The target is 2-amino-4-hydroxy-6-hydroxymethyldihydropteridine diphosphokinase from Acidithiobacillus sulfuriphilus.

Target sequence: MWGCRLSAVPARPERALVALGLGSNHAPERHLLHALAALAHDFAPLRLAAPVVGPDTLHGGADYANWVCSFVTDWPEERLRSRLQALEQACHRQKGAAVTLDVDLLYFAGADGVRCHRQCLEPYWLAGLAQLLPEERPEPKGANFAERWRAMQALGKVDLRPWWAWACNGLSPLA

Starting antibody Fv, numbered sequentially along each chain: VH: EVQLQQSGPVLVKPGASVKISCKASGYTFTDYAMHWVRQSNGKSLEWIGRINPGDGSTSYKHNFKDKASLTVDKSSSTAYMELHSLTSEDSAVYYCARGSPEYWGQGTTLTVSS VL: QAVVTQESALTTSPGETVTLTCRSSTGAGDDLVEVNWVQEKPDHLFTGLIAGNSYREPGVPARFSGSLIGDKAALTITGAQTEDEAIYFCALPHLFTTVFGGGTKLTVL

Predicted complex (target, then binder):
Amino acid sequence: MWGCRLSAVPARPERALVALGLGSNHAPERHLLHALAALAHDFAPLRLAAPVVGPDTLHGGADYANWVCSFVTDWPEERLRSRLQALEQACHRQKGAAVTLDVDLLYFAGADGVRCHRQCLEPYWLAGLAQLLPEERPEPKGANFAERWRAMQALGKVDLRPWWAWACNGLSPLA
Amino acid sequence: EVQLQQSGPVLVKPGASVKISCKASGYTFTDYAMHWVRQSNGKSLEWIGRINPGDGSTSYKHNFKDKASLTVDKSSSTAYMELHSLTSEDSAVYYCARGSPEYWGQGTTLTVSS
Amino acid sequence: QAVVTQESALTTSPGETVTLTCRSSTGAGDDLVEVNWVQEKPDHLFTGLIAGNSYREPGVPARFSGSLIGDKAALTITGAQTEDEAIYFCALPHLFTTVFGGGTKLTVL
């Protein structure tokens, strides 16, 4: 029964609930804000979590800033991924090996079900997912994002700080 | 299918104001920003501004900030652009557009004639 | 204050491959962002062709393709047809705004 279309009226494009993870360890105040402005060019509303900063435990580089946003769209997943690749390409044209912008499709809930990124449960994504999509479930029969975030905090494994350069205003810089 | 249906052509005198409508159908109006663009007789395209239909917030190109006012009516899925203090230099075709822009209205011809 | 440059006009023949280019000149020095391509046919009929540099919009013929070549965006028509005679604009989202190129008139003889 799940996923069946119920209407014979002229079809609207199927709507999907989306969450993106934006990451940067090189001039994140420039690159993350640019990416969010670009997304707000098309999508309204664009919901933003409080951004976080943490260590680059994989390569020992500069700290990463990570920002989760969410929106609803009728874009196919393929089109959305093409847009995300273009955003990264625009930022990766800069010199150096540092990561100016990574954009991950963390969560895509459409008519055909839910898809989650392998890393959506990492602390630097889960904090924002729990804030924006507290009742959404990465797995149909598993805990929702809010429950998973509380469990992770209870274990004391979180090495993240607020990245509060302008996040304390609560207002989107994209308006 | 996505459609943006604009109001018909307008002929006005200098100094007048005009309100152009853009009715959206085939998608959820509040999911996307609406943009306004004009095309002058030189065939050039000029971005005027955009509006967030969910909260009504707007952004304008600096030279249109006092010329244009963007609004929406969510209940009718209609965006509006009001143009103020018209001169002959404002004669152009005006478009609403969604997205990057992938969908365009059919255009509204504005003629400002003394 | 970005300046977006396109060829003003190009002429091709049916069956030939033609490439239109779009270049942004800004003070930032890192000029390529997302580039979208829009077609204007007679009677002010605007249609989106390419989004995000290379994504072909639904219903757009496969002979249209978008790419980045060096510091330019390119729209390539492989096997041009007479109905492809139109004006082609590149559109660059820039923060909350859009900057349009001047448009390329494509003539297919």

All structures and binding effects here were computed rather than measured, and may be mistaken.

## Step 1: heavy-chain T58->H

T58, in CDR-H2, had no stable contact with the target. The mutant was a poorer predicted binder and was dropped. Histidine found no partner either, and although light-chain D31 now met target R93, the contacts did not explain the decline.

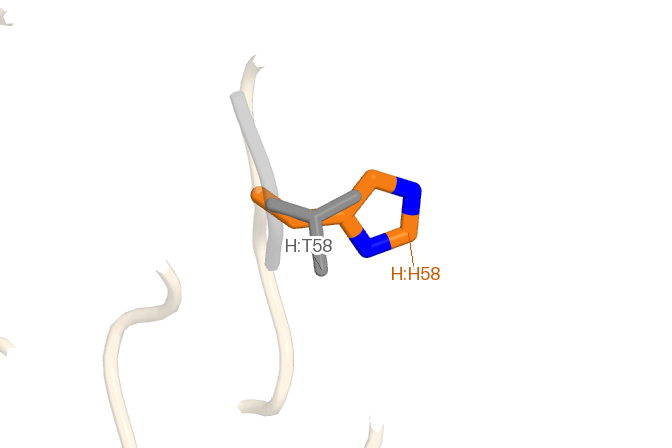
Heavy-chain T58->H, with no target residue near enough to draw; close-ups show old side chains in gray, new ones in orange and target residues in blue. Here and below, any dashes link polar atoms that lie close in one sampled model; the description keeps to bonds found in a majority of the models.

## Step 2: heavy-chain G26->D

G26, in CDR-H1, only grazed target R12. The calculation showed no preference, so glycine stayed. Aspartate brushed target R12 and P13 without forming a salt bridge, while light-chain contacts with target H34, A37 and A86 lapsed.

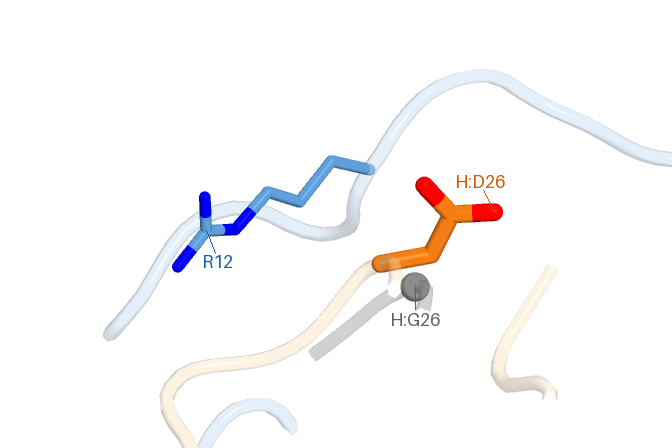
Heavy-chain G26->D beside target R12.

## Step 3: heavy-chain S59->T + R98->F + S100->T + light-chain Y55->R

Heavy-chain S59 had no lasting contact. In CDR-H3, R98 formed a salt bridge with target D74 and lay near target R79, while S100 skimmed target H41, D42, W75 and R79. Light-chain Y55 rested against target E78, R79 and S82.

The calculation strongly disfavored the set, which was discarded. No reliable binding mode emerged. Removing the D74 salt bridge and placing arginine beside target R79 were plausible liabilities, but neither was tested alone.

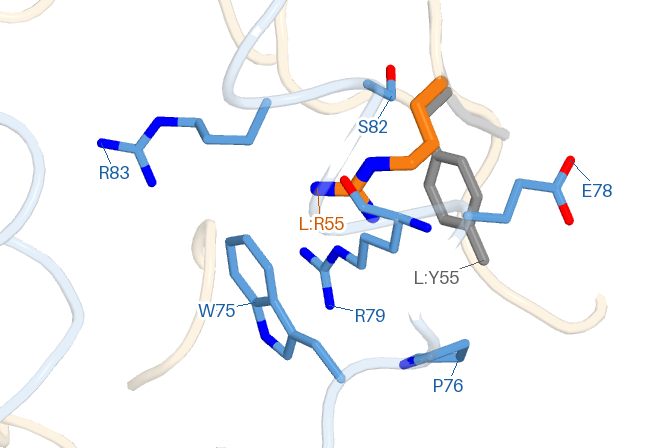
Light-chain Y55->R laid onto the earlier pose, near target E78, R79, S82 and R83.

## Step 4: light-chain F96->L

F96, in CDR-L3, lay against A37 on a target helix. The modelled interface improved greatly, and this became the working design. Leucine reached both target A37 and A40, and the backbone of light-chain G52 gained a hydrogen bond to target S82. A smaller, branched side chain probably fitted the alanine surface better than a flat ring.

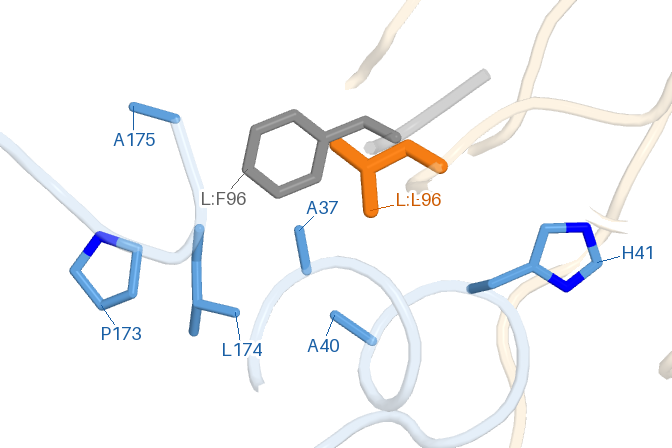
Light-chain F96->L near target A37, A40, H41 and L174.

## Step 5: light-chain A28->F

A28, in CDR-L1, made no persistent contact. The result was a much poorer predicted binder, and alanine was retained. Phenylalanine found no steady partner, and the pose shifted. Light-chain L32 and L96 picked up target H34 and L174, but heavy-chain R98, S100 and E102 lost their polar links to target D74, D42 and W75. In this sequence context, the ring apparently encouraged a placement that sacrificed CDR-H3 interactions.

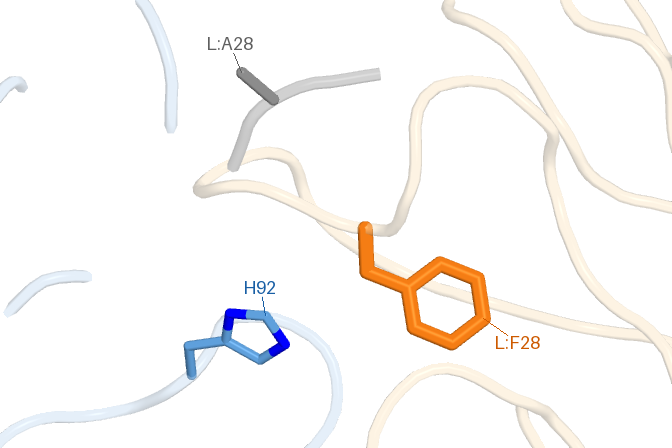
Light-chain A28->F near target H92, with the old binder laid onto the new pose.

## Step 6: light-chain T97->S

T97, in CDR-L3, hydrogen-bonded to target H41 through its backbone. The modelled interface was essentially unchanged in quality, so threonine stayed. Serine preserved the bond, as expected for a main-chain interaction, though light-chain L96 slipped off target A37.

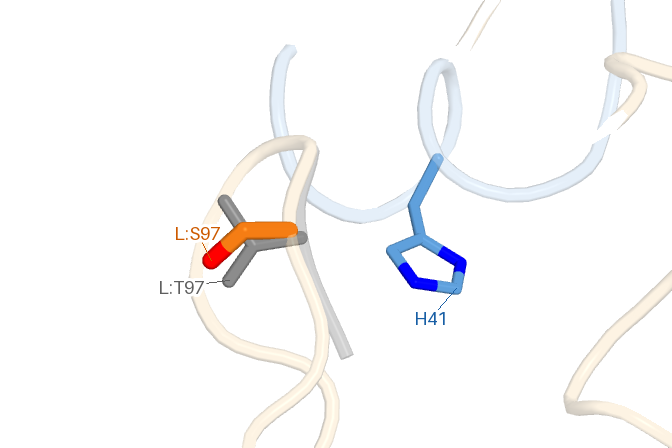
Light-chain T97->S beside target H41.

## Step 7: heavy-chain A33->M

A33, in CDR-H1, shared a backbone-to-backbone hydrogen bond with target D42. Methionine was heavily disfavored by the calculation and was not kept. The complex could not be modelled with confidence. Such a bond brings the chains close together, probably leaving too little room for a long side chain.

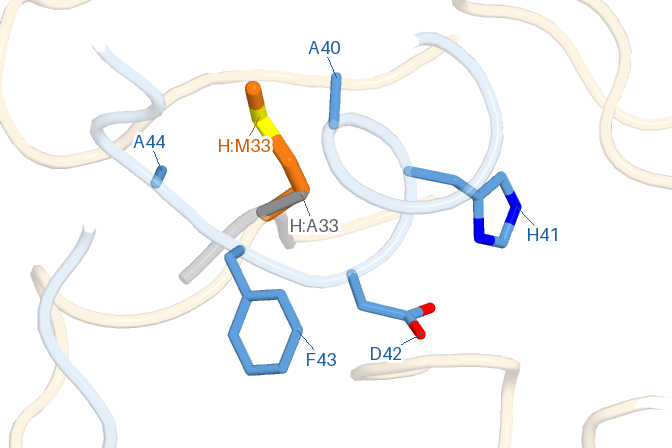
Heavy-chain A33->M beside target A40 through A44.

## Step 8: heavy-chain T28->W + D31->H + Y32->H + S100->Y

In CDR-H1, T28 hydrogen-bonded to target R15, and D31 formed a salt bridge with it while also contacting target A44 and V72. Y32 nestled against target F43, D74 and W75, with hydrogen bonds to A44, T73 and D74. In CDR-H3, S100 hydrogen-bonded to target D42.

The modelled interface deteriorated sharply, and the working design stood. The variant had no dependable pose. Lost charge pairing and added bulk could both have contributed, but no single mutation could be blamed.

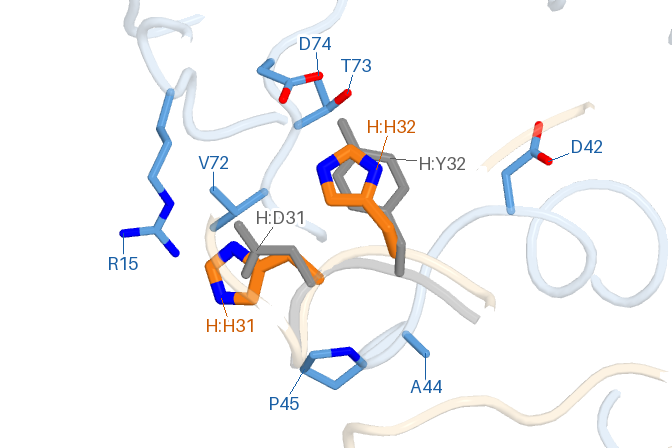
Heavy-chain Y32->H + D31->H laid onto the earlier pose, near target R15, A44, V72, T73 and D74.

## Step 9: light-chain V33->I

V33, in CDR-L1, touched A90 on a target helix. Isoleucine was about as good a predicted binder and was not adopted. It met target A86 and A90 only lightly, and target S82 traded its hydrogen bond with light-chain G52 for contact with light-chain Y55. The extra carbon seemed to add nothing useful.

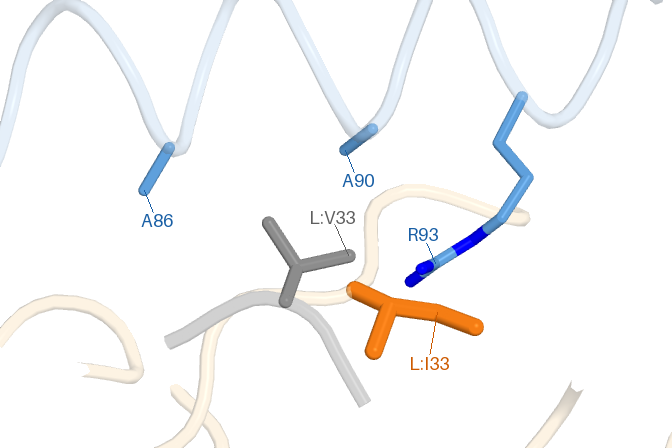
Light-chain V33->I near target A86, A90 and R93.

## Step 10: heavy-chain Y27->K

Y27, in CDR-H1, made only glancing contact with target R12 and D74. Lysine gave a far poorer predicted binder and was set aside. It brushed target R15, and the hydrogen bonds from heavy-chain T28 to target R15 and heavy-chain S100 to target D42 disappeared. The ring may have been supporting the loop's shape, as aromatic residues here often do.

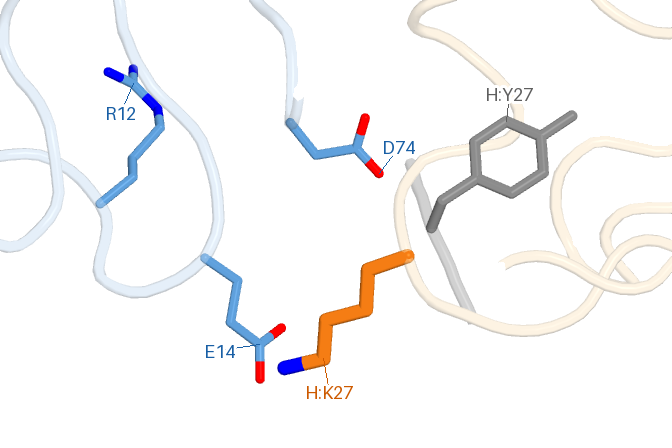
Heavy-chain Y27->K near target R12, E14 and D74.

## Step 11: heavy-chain Y27->D

The same tyrosine, at the fringe of target R12 and D74, was replaced with an acid. The calculation strongly disfavored this too, and Y27 remained. No credible pose was obtained. Since both charges fared badly, loss of the ring was a likelier cause than the sign of the charge.

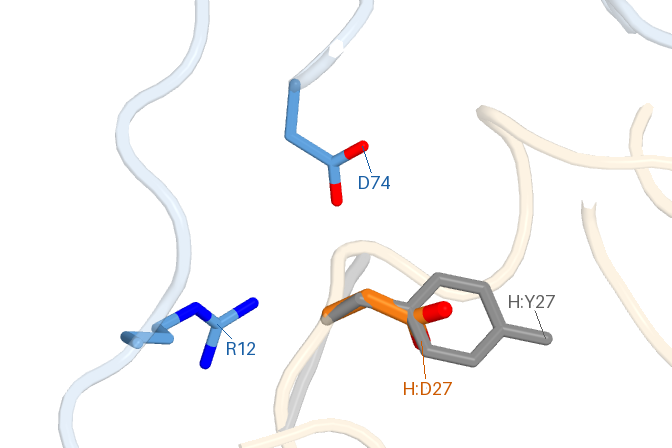
Heavy-chain Y27->D laid onto the earlier pose, near target R12 and D74.

## Step 12: heavy-chain H35->N

H35, in CDR-H1, leaned on target H41 and hydrogen-bonded to its backbone. The calculation rated the mutant about level, and histidine stayed. Asparagine lost those contacts and the pose moved, drawing heavy-chain D31 off target A44 and V72 and heavy-chain Y32 off target F43. New interactions apparently compensated: heavy-chain R50 hydrogen-bonded to target H41, and light-chain D30 and D31 formed salt bridges with target R30.

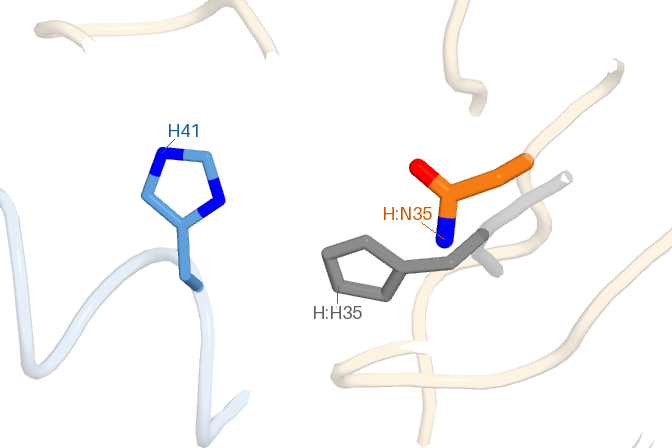
Heavy-chain H35->N beside target H41.

## Step 13: heavy-chain Y32->F

Y32 sat against target F43, D74 and W75 and hydrogen-bonded to target A44, T73 and D74. The mutant was a better predicted binder and became the working design. Phenylalanine gave up those bonds but kept the ring contacts, now including target T73. Heavy-chain S100 gained hydrogen bonds to target D42 and R79, though heavy-chain E102 moved near the like-charged D42. The ring evidently mattered more than the hydroxyl, whose removal may have let CDR-H3 settle closer.

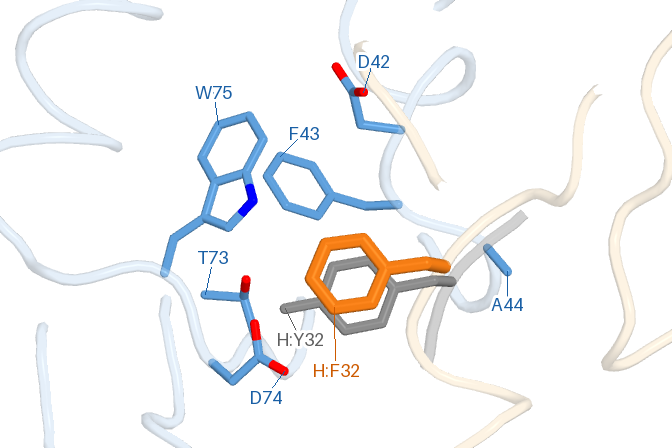
Heavy-chain Y32->F among target F43, A44, T73, D74 and W75.

## Step 14: heavy-chain P53->F

P53, in CDR-H2, rested on A44 in a target loop. The modelled interface deteriorated, so proline was kept. Phenylalanine scarcely reached A44, and heavy-chain S100 lost its bond to target R79, although heavy-chain E102 drew away from target D42. Compact, rigid proline probably held the loop in a better shape.

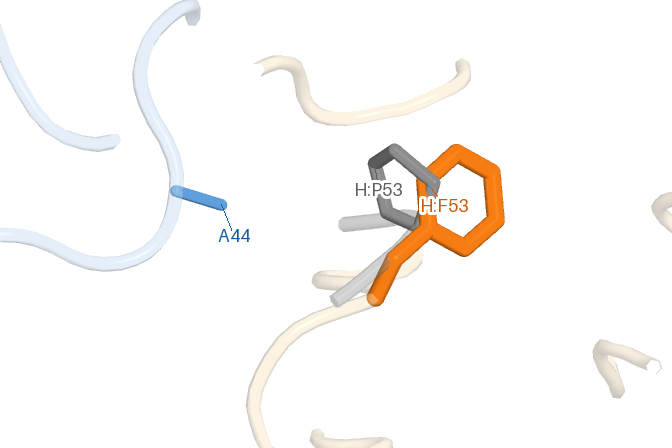
Heavy-chain P53->F beside target A44.

## Step 15: heavy-chain S57->E

S57, also in CDR-H2, did not engage the target. Glutamate was neither favored nor disfavored, and the working design stood. It just reached target L174, which offered no complementary charge.

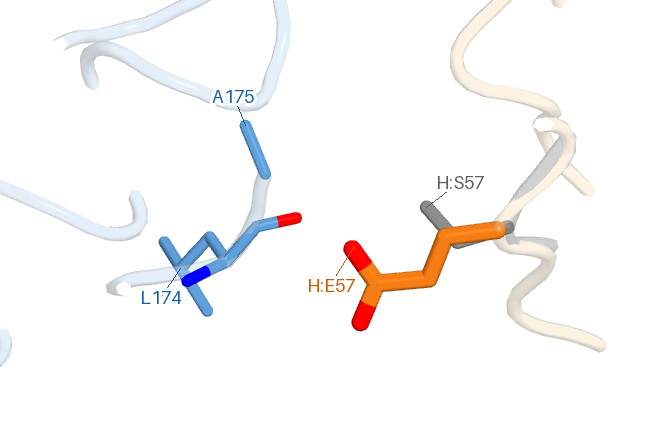
Heavy-chain S57->E near target L174 and A175.

## Step 16: heavy-chain G54->S + light-chain A28->F + D30->E + P93->I

Heavy-chain G54 and light-chain A28 and D30 had no steady contacts, while light-chain P93, in CDR-L3, lay against target H41. The calculation favored the combination, and it was carried forward.

Heavy-chain S54 touched target P45, and light-chain I93 kept the H41 contact. Light-chain E30 formed a salt bridge with target R30, hydrogen-bonded to H31 and lay against H34 and Q94, perhaps helped by its greater reach. Light-chain F28 met target R93, and the backbones of F28 and G29 hydrogen-bonded to that arginine. Light-chain V33 left target A90 and gained A38, while light-chain E34 lost target A86 and light-chain E57 lost its salt bridge to target R79.

No mutation could be credited individually. A28->F had been strongly disfavored alone in step 5, so its effect appeared to depend on the surrounding sequence.

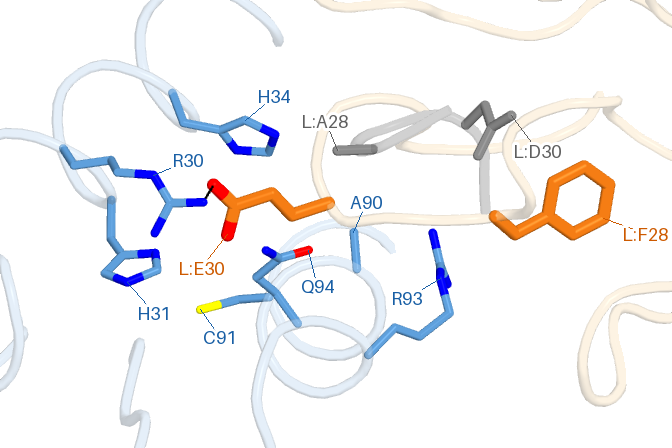
Light-chain D30->E + A28->F near target R30, H31, H34, R93 and Q94, with the old binder laid onto the new pose.

## The resulting design

The best design came from step 16 and carried heavy-chain Y32->F + G54->S and light-chain A28->F + D30->E + P93->I + F96->L. It was a far better predicted binder than the start, with a confidently modelled interface.

Final sequence: VH: EVQLQQSGPVLVKPGASVKISCKASGYTFTDFAMHWVRQSNGKSLEWIGRINPSDGSTSYKHNFKDKASLTVDKSSSTAYMELHSLTSEDSAVYYCARGSPEYWGQGTTLTVSS VL: QAVVTQESALTTSPGETVTLTCRSSTGFGEDLVEVNWVQEKPDHLFTGLIAGNSYREPGVPARFSGSLIGDKAALTITGAQTEDEAIYFCALIHLLTTVFGGGTKLTVL

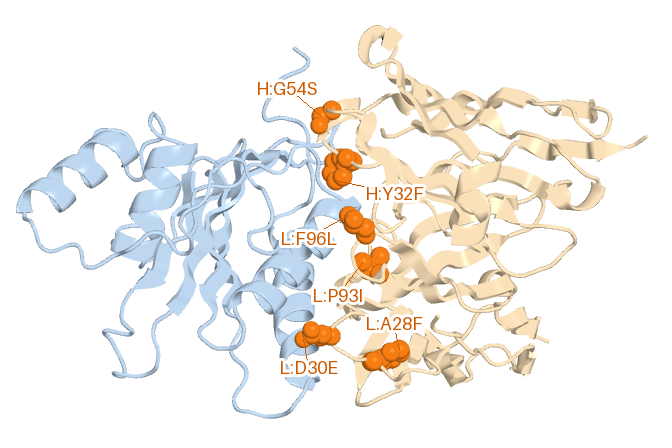
The whole final complex, with the target pale blue, the binder pale orange and side chains that differ from the start as orange spheres.

## What the target wants

The predictions favored close-fitting nonpolar side chains at two sites: leucine at light-chain 96 against target A37 and A40, and phenylalanine at heavy-chain 32 against target F43 and W75. Between them, target H41 and D42 were held by heavy-chain A33, H35 and S100 and light-chain I93, T97 and T98. Heavy-chain 33 appeared to need a small residue, whereas H35->N and light-chain T97->S were tolerated.

Complementary charges surrounded this center in the best model. Heavy-chain D31 paired with target R15, heavy-chain R98 with D74, light-chain E34 with R79 and R83, and light-chain E30 with R30. The CDR-L1 backbone engaged target R93, but light-chain F28 was favored only alongside its companion mutations.

The predictions argued against charged replacements for heavy-chain Y27, extra bulk at heavy-chain 33 or 53, and the combined changes that removed salt bridges to target R15 or D74. Acids at the peripheral heavy-chain positions 26 and 57 found no charge pairing and brought no predicted gain.